Mutational analysis of a nanobody against a phage ABA sandwich domain

The target was a bacterial phage ABA sandwich domain-containing protein. Its binding site comprised an exposed strand and the neighbouring helices and loops.

Target sequence: MNMGLNERRKIKEMQEVTLPGRVKEIEEICGAPIPYQVDWESMADDGQALNFVDNISCHRLNMALRMICQDDMGKQAVREGLKEVKLKNVKDRESMSLSFTGGVLEMHCAYALGAGGMFSDGEIRQLLEQRL

Starting nanobody sequence: QVQLVESGGGLVQAGGSLRLSCAASGSDGSILFMGWYRQAPGKERELVAAITSDGTTNYADSVKGRFTISRDNAKNTVYLQMNSLKPEDTAVYYCNFLFLERDGDTISPDSYWGKGTPVTVSS

This is the structural model for those sequences.
Amino acid sequence: MNMGLNERRKIKEMQEVTLPGRVKEIEEICGAPIPYQVDWESMADDGQALNFVDNISCHRLNMALRMICQDDMGKQAVREGLKEVKLKNVKDRESMSLSFTGGVLEMHCAYALGAGGMFSDGEIRQLLEQRL
Amino acid sequence: QVQLVESGGGLVQAGGSLRLSCAASGSDGSILFMGWYRQAPGKERELVAAITSDGTTNYADSVKGRFTISRDNAKNTVYLQMNSLKPEDTAVYYCNFLFLERDGDTISPDSYWGKGTPVTVSS
């Protein structure tokens, strides 16, 4: 699929500004920068999905991390156990998934559906706490 | 073995009201999505109203302002209040729940459907 100019501009802004800001926020929360890997083609292929990635995944992950990292044990668990966050867009709710394997948190969300296409910060926290 | 039981359908005159209920049993998973669909004879099933785990609601344009979806999370029950009913609302109404299910390191939704409750709106 060929991305349009508007999609490429939004992706560049997210890569250069939005996601680095969220990684810095993660570092402030737990003491280590945890990188993102985003399937940009899946985001650009689906309507308004790019407009919601920050709020749906990045914000909610960081809300979950703040709860986990309320003490030093939680901060250390995150620094040692969470290595990477992978984001991918799916087109319907039935294709959504949230997984944490080998230190990789992988979120497949229906970003174009807004709040109805995401996992809550509570669901993200619960999965991480059980596996960290 | 998740079971969905719909109730509240029936025959009503145009302008009247009905309240549909759908109760789920048999799952320990949290609910991502609860929705009402309808299917009239000779037509495809269409979404009527939905409510997600965060409380966000969505309605088909044809029912906005007349129908209200709500839920009781303690009972795993979704309701559809149908006011100002029209003959065009005649259909079998189905509830649909998406439960979040854990399989090892993964949480994903599984979809469940009720058997349907008929609604007939006479002119």
């Amino acid at each position: 699929m060929n991305m349009g100019l508007n999609e490429r501009r939004k992706i560049k802004e997210m890569q250069e500004v939005t996601l680095p800001g969220r990684v810095k926020e993660i570092e402030e929360i737990c003491g280590a920068p945890i990188p993102y890997q985003v399937d940009w083609e899946s985001m650009a292929d689906d309507g308004q999905a790019l407009n919601f990635v920050d709020n749906i995944s990045c914000h909610r992950l960081n809300m979950a991390l703040r709860m986990i990292c309320q003490d030093d044990m939680g901060k250390q668990a995150v620094r040692e156990g969470l290595k990477e966050v992978k984001l991918k867009n799916v087109k319907d709710r039935e294709s959504m998934s949230l997984s944490f394997t080998g230190g990789v948190l992988e979120m497949h969300c229906a970003y174009a559906l807004g709040a109805g296409g995401m996992f809550s910060d509570g669901e993200i926290r619960q999965l991480l706490e059980q596996r960290l | 073995q998740v079971q969905l039981v719909e109730s509240g359908g029936g025959l009503v005159q145009a302008g009247g009201s009905l309240r549909l209920s759908c109760a789920a049993s048999g799952s320990d998973g949290s609910i991502l999505f609860m929705g009402w669909y309808r299917q009239a004879p000779g037509k495809e099933r269409e979404l009527v109203a939905a409510i997600t785990s965060d409380g966000t609601t969505n309605y088909a344009d044809s029912v906005k302002g007349r129908f209200t979806i709500s839920r009781d999370n303690a009972k795993n029950t979704v309701y559809l209040q149908m006011n100002s009913l029209k003959p065009e609302d005649t259909a079998v109404y189905y509830c649909n729940f998406l439960f979040l299910e854990r399989d090892g390191d993964t949480i994903s939704p599984d979809s469940y459907w009720g058997k349907g409750t008929p609604v007939t709106v006479s002119s």

All structures and binding outcomes were computational estimates, and none was measured. Residues are numbered sequentially along each chain, not by an antibody scheme. In the starting model, the binder's CDR3 loop ran alongside target strand S97 to T101. Each mutant was built on and compared with the best binder so far, called the working design.

The first mutant was S30R+F33R, in CDR1. Binder S30 had only grazed target E123, while F33 had rested against target R93. Under these mutations, the predicted interface became stronger, and both were kept. R30 formed a salt bridge with target E123 and hydrogen bonds to the target backbone at G116 and M118, while R33 paired with target E94. Matching these acidic residues probably helped, although neither arginine was tested alone.

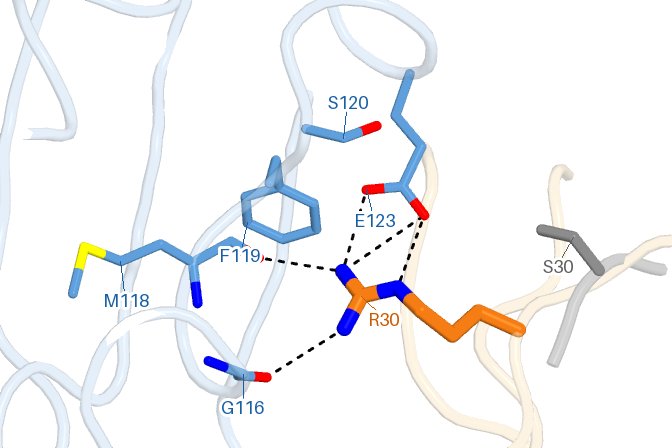
S30R near target G116, M118 and E123, with the old side chain gray, the new one orange and target residues blue. The close-ups each come from a single predicted structure, whose polar contacts are dashed; the discussion ignores those that don't recur across predictions.

T52A+L98F+S108I changed residues that had touched target R93, E94 and S97, respectively. Where these mutations were made, predicted affinity fell sharply. The binder could not be placed reliably, so no contacts were available to explain the loss.

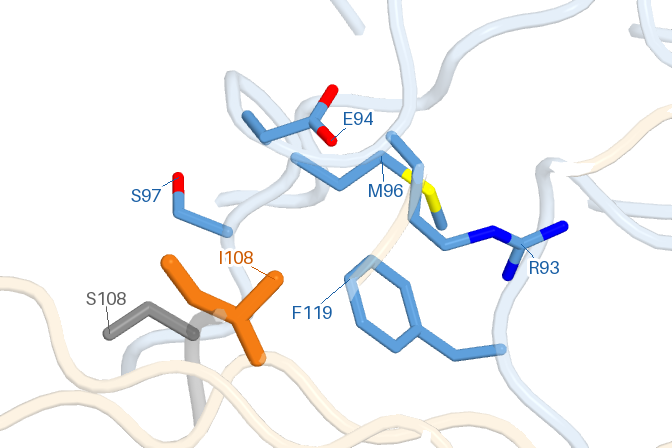
S108I beside target M96 and S97.

In R102L+D110K, the original R102 had contacted target L127 and hydrogen-bonded to target Q130, whereas D110 had no stable partner. For this binder, the pair was predicted to help binding, and it entered the working design. L102 lay against target Q126, the backbone of binder G104 bonded to target Q130, and binder I107 reached target F119. Removing a positive charge near target R131 may have let the loop settle, though a contribution from K110 could not be excluded.

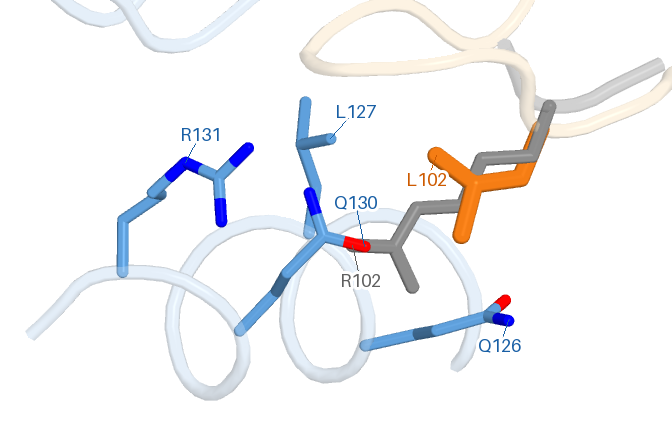
R102L beside target Q126, L127, Q130 and R131.

R33I+I107E replaced the arginine paired with target E94 and the isoleucine lodged among target L98, F119, E123 and L127. The modelled interface became much weaker, and no reliable arrangement emerged. Losing a salt bridge and putting a carboxylate into a largely nonpolar pocket were both plausible causes.

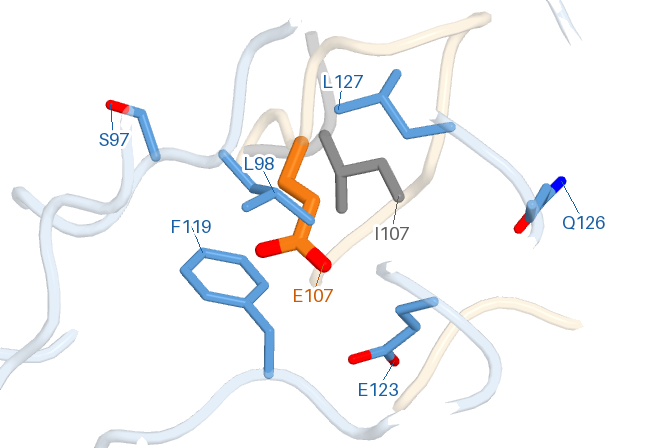
I107E, laid onto the earlier design's pose, among target L98, F119, E123 and L127.

G104D+T106W altered the glycine whose backbone bonded to target Q130 and the threonine lying against target S99. Predicted affinity dropped. W106 spanned target S97 and S99, but binder S108 lost its contact with S97, and D104 lacked the glycine's hydrogen bond. The turn may have depended on glycine's flexibility.

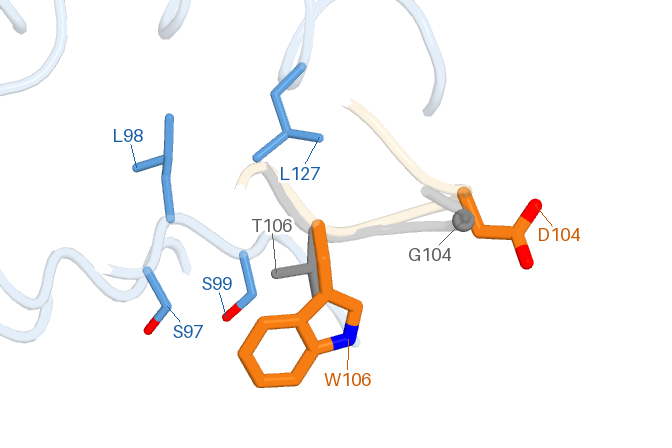
T106W and G104D near target S97, S99 and L127.

R30N+I107Y changed the arginine bound to target M118 and E123, along with the pocket isoleucine. The combination was predicted to hinder binding severely. N30 made only a hydrogen bond to target E123. Y107 gained a bond to target Q126 but left target L127, and binder D105 lost its salt bridge with target R131. Weaker charge pairing and a displaced CDR3 probably outweighed the new bonds.

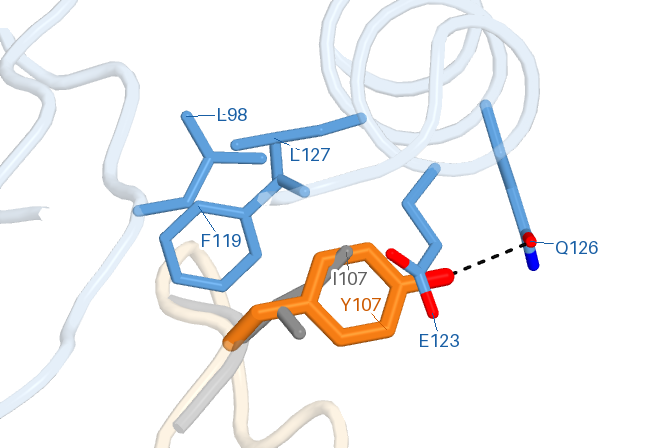
I107Y among target L98, F119, E123, Q126 and L127.

L98D+T106D replaced binder residues that had touched target E94 and S99, respectively. Under these mutations, the computed interface became far weaker. The binder's position was uncertain, but repulsion between D98 and target E94 was one possible cause.

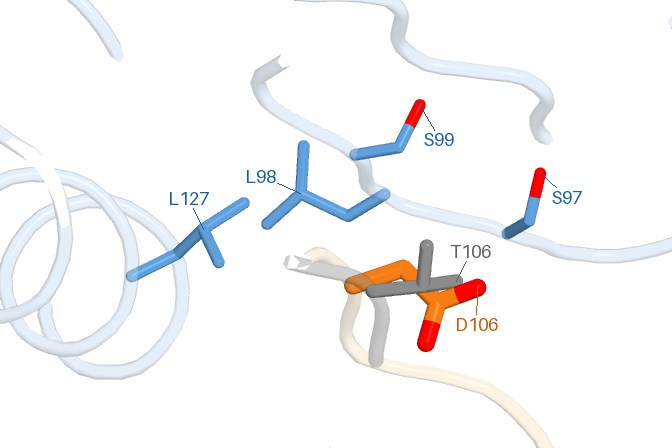
T106D beside target S97, L98 and S99.

T52N+G104S+I107L changed a contact with target R93, the glycine bonded to target Q130, and the pocket isoleucine. Modelled affinity declined. N52 still touched target R93, but S104 lost the backbone bond and L107 no longer reached target L127. The salt bridge to target R131 also disappeared, suggesting that even conservative substitutions could disturb the fit of CDR3.

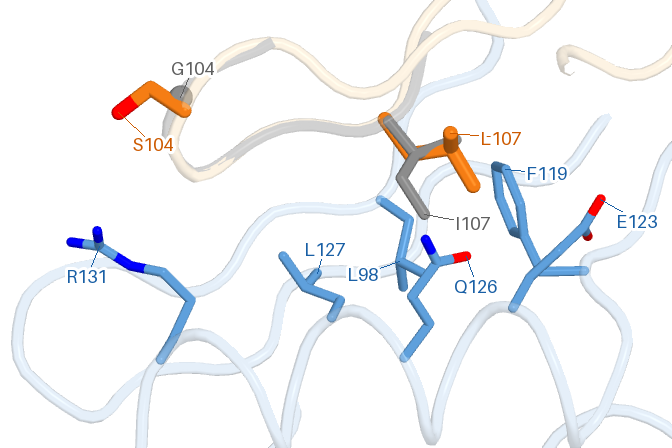
I107L and G104S near target L98, F119, L127 and R131.

R30F+I107F placed aromatic rings at the position paired with target E123 and at the position facing the pocket. For this binder, the mutations were expected to hinder binding greatly. No dependable complex was obtained, so the lost charge and possible pocket crowding remained tentative explanations.

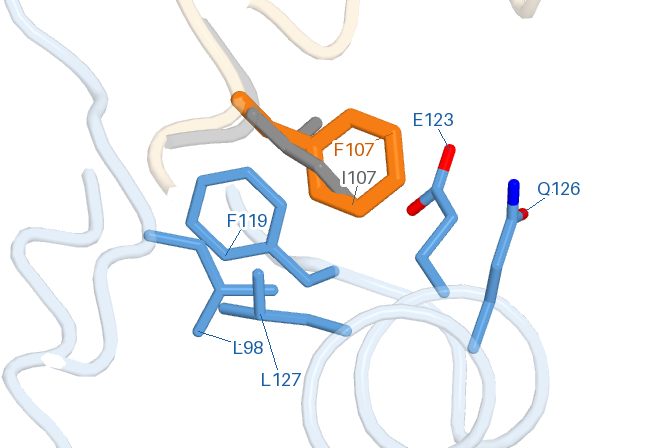
I107F among target L98, F119, E123 and L127.

In L100A+D105N, binder L100 had leaned on target F119, while D105 had bonded to the backbone of target F100 and paired with target R131. The predicted interface became weaker. A100 lost the F119 contact and merely brushed target E123. N105 kept the backbone bond but exchanged the salt bridge for a hydrogen bond. Either reduced nonpolar contact or the missing charge could have been responsible.

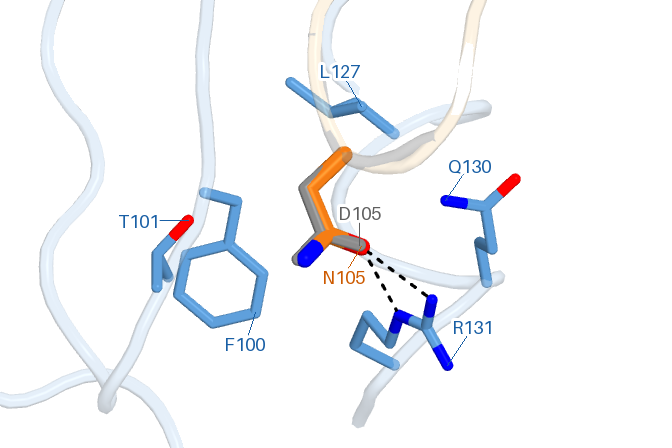
D105N near target F100, T101 and R131.

D105W+I107Y enlarged the two residues whose backbones bonded to target F100 and L98, respectively. Where this pair was introduced, computed affinity fell. Both backbone bonds survived, W105 lay against target F100, T101 and R131, and Y107 kept the pocket contacts while bonding to target Q126. The added contacts apparently did not offset the lost salt bridge or the cost of fitting larger rings.

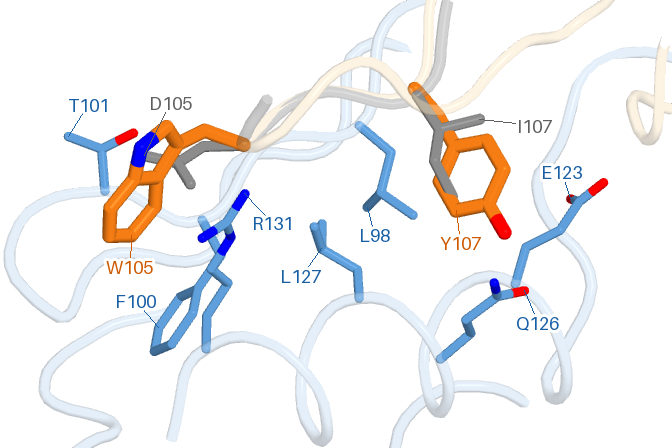
I107Y and D105W near target L98, F100, Q126 and R131.

T56I+T57I+F99I changed two CDR2 residues and a CDR3 residue, none in steady contact with the target. The set was predicted to help binding and was carried forward. The isoleucines made no steady contacts either, but binder D54 gained a salt bridge with target R93 and touched target G116, while binder L102 reached target Q130. An indirect effect on loop shape seemed likely, although the contacts did not reveal which mutation mattered.

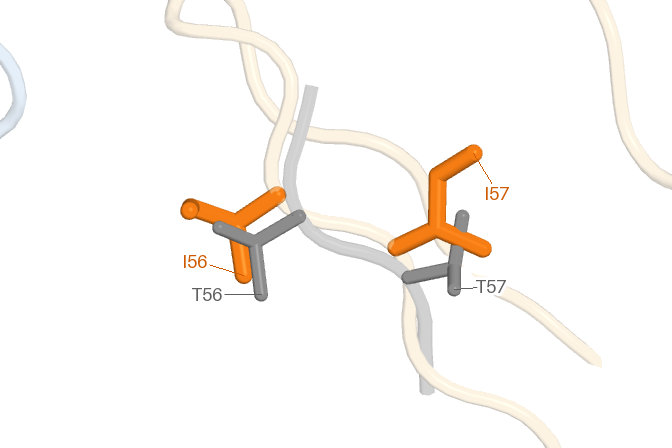
T56I and T57I, with no target residue close enough to be drawn.

N58T+D105N altered an asparagine with no stable partner and the aspartate paired with target R131. Under these mutations, the predicted interface was about as strong as before, and the working design stayed unchanged. N105 kept its backbone bond to target F100 and hydrogen-bonded to target T101. The charge at binder position 105 thus appeared dispensable here, which pointed to L100A in the earlier L100A+D105N loss, though the backgrounds differed.

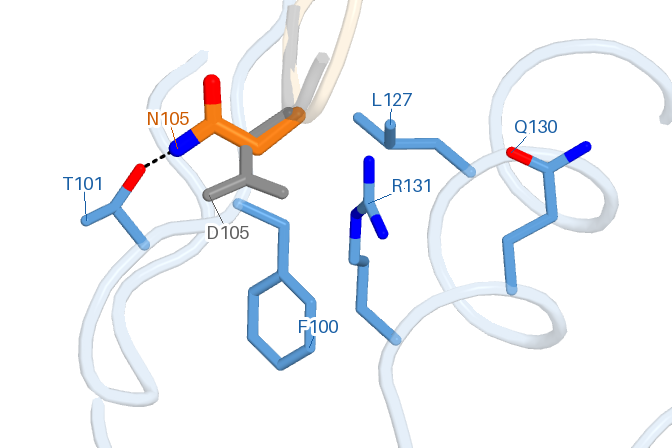
D105N beside target F100, T101 and R131.

L98F+L100F replaced two binder leucines, the first against target R93 and E94 and the second against target F119. Predicted affinity dropped. Binder F100 added a contact with target M96, but F98 lost target R93, and the CDR3 tip lost its bonds to target Q130 and R131. The bulkier rings may have shifted the loop away from that helix.

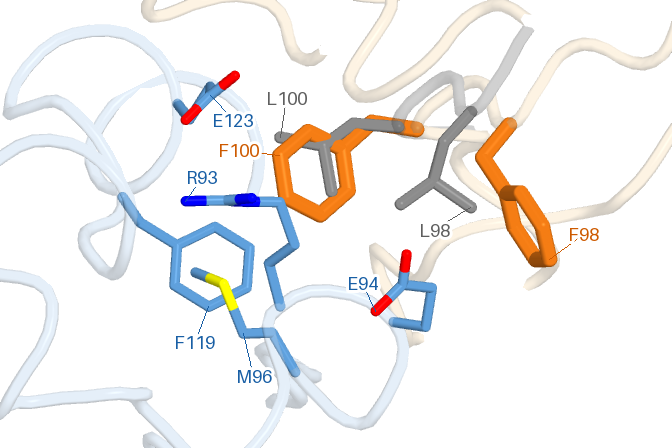
L100F and L98F near target R93, E94, M96 and F119.

In L98Q+L102T+T106I, binder L98 had touched target R93 and E94, L102 target Q126 and Q130, and T106 target S99. The combination was predicted to hinder binding severely. I106 retained its contact, but Q98 and T102 only skimmed the target, and the salt bridges to target R93 and E94 vanished. The leucines had probably provided packing that supported the surrounding polar contacts.

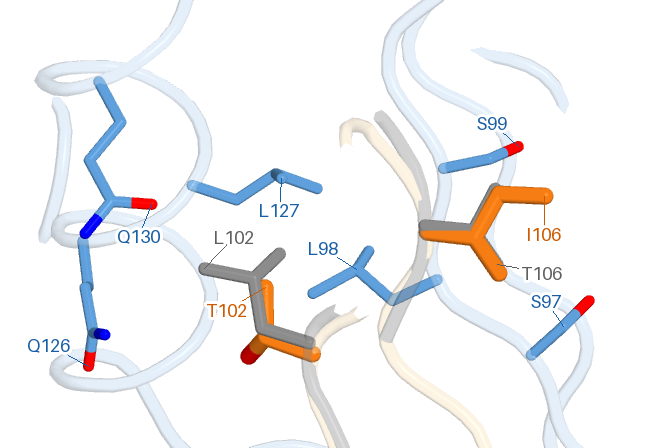
T106I and L102T near target S99, Q126 and Q130.

The best design overall was S30R+F33R+T56I+T57I+F99I+R102L+D110K. Its interface was modelled with confidence, and it was predicted to bind far better than the starting nanobody.

Final sequence: QVQLVESGGGLVQAGGSLRLSCAASGSDGRILRMGWYRQAPGKERELVAAITSDGIINYADSVKGRFTISRDNAKNTVYLQMNSLKPEDTAVYYCNFLILELDGDTISPKSYWGKGTPVTVSS

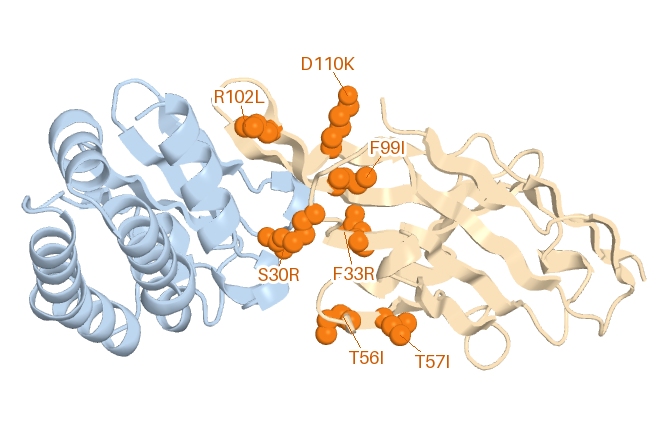
The final complex, with the target pale blue, the binder pale orange and side chains that differ from the start as orange spheres.

Overall, the predictions favored a CDR3 that paired with the target strand through the backbones of binder residues 105 and 107, with I107 seated among target L98, F119, E123 and L127. Complementary charges surrounded this core, with binder R30, R33 and D54 facing target E123, E94 and R93, respectively. The models also favored leucines at binder positions 98, 100 and 102, glycine at 104, and isoleucines at 56, 57 and 99 as a group, while position 105 appeared to accept aspartate or asparagine. They disfavored combinations that removed the CDR1 arginines, replaced I107 or G104, or made those leucines aromatic, small or polar. Because every mutant carried several mutations, these preferences for individual positions remained inferences.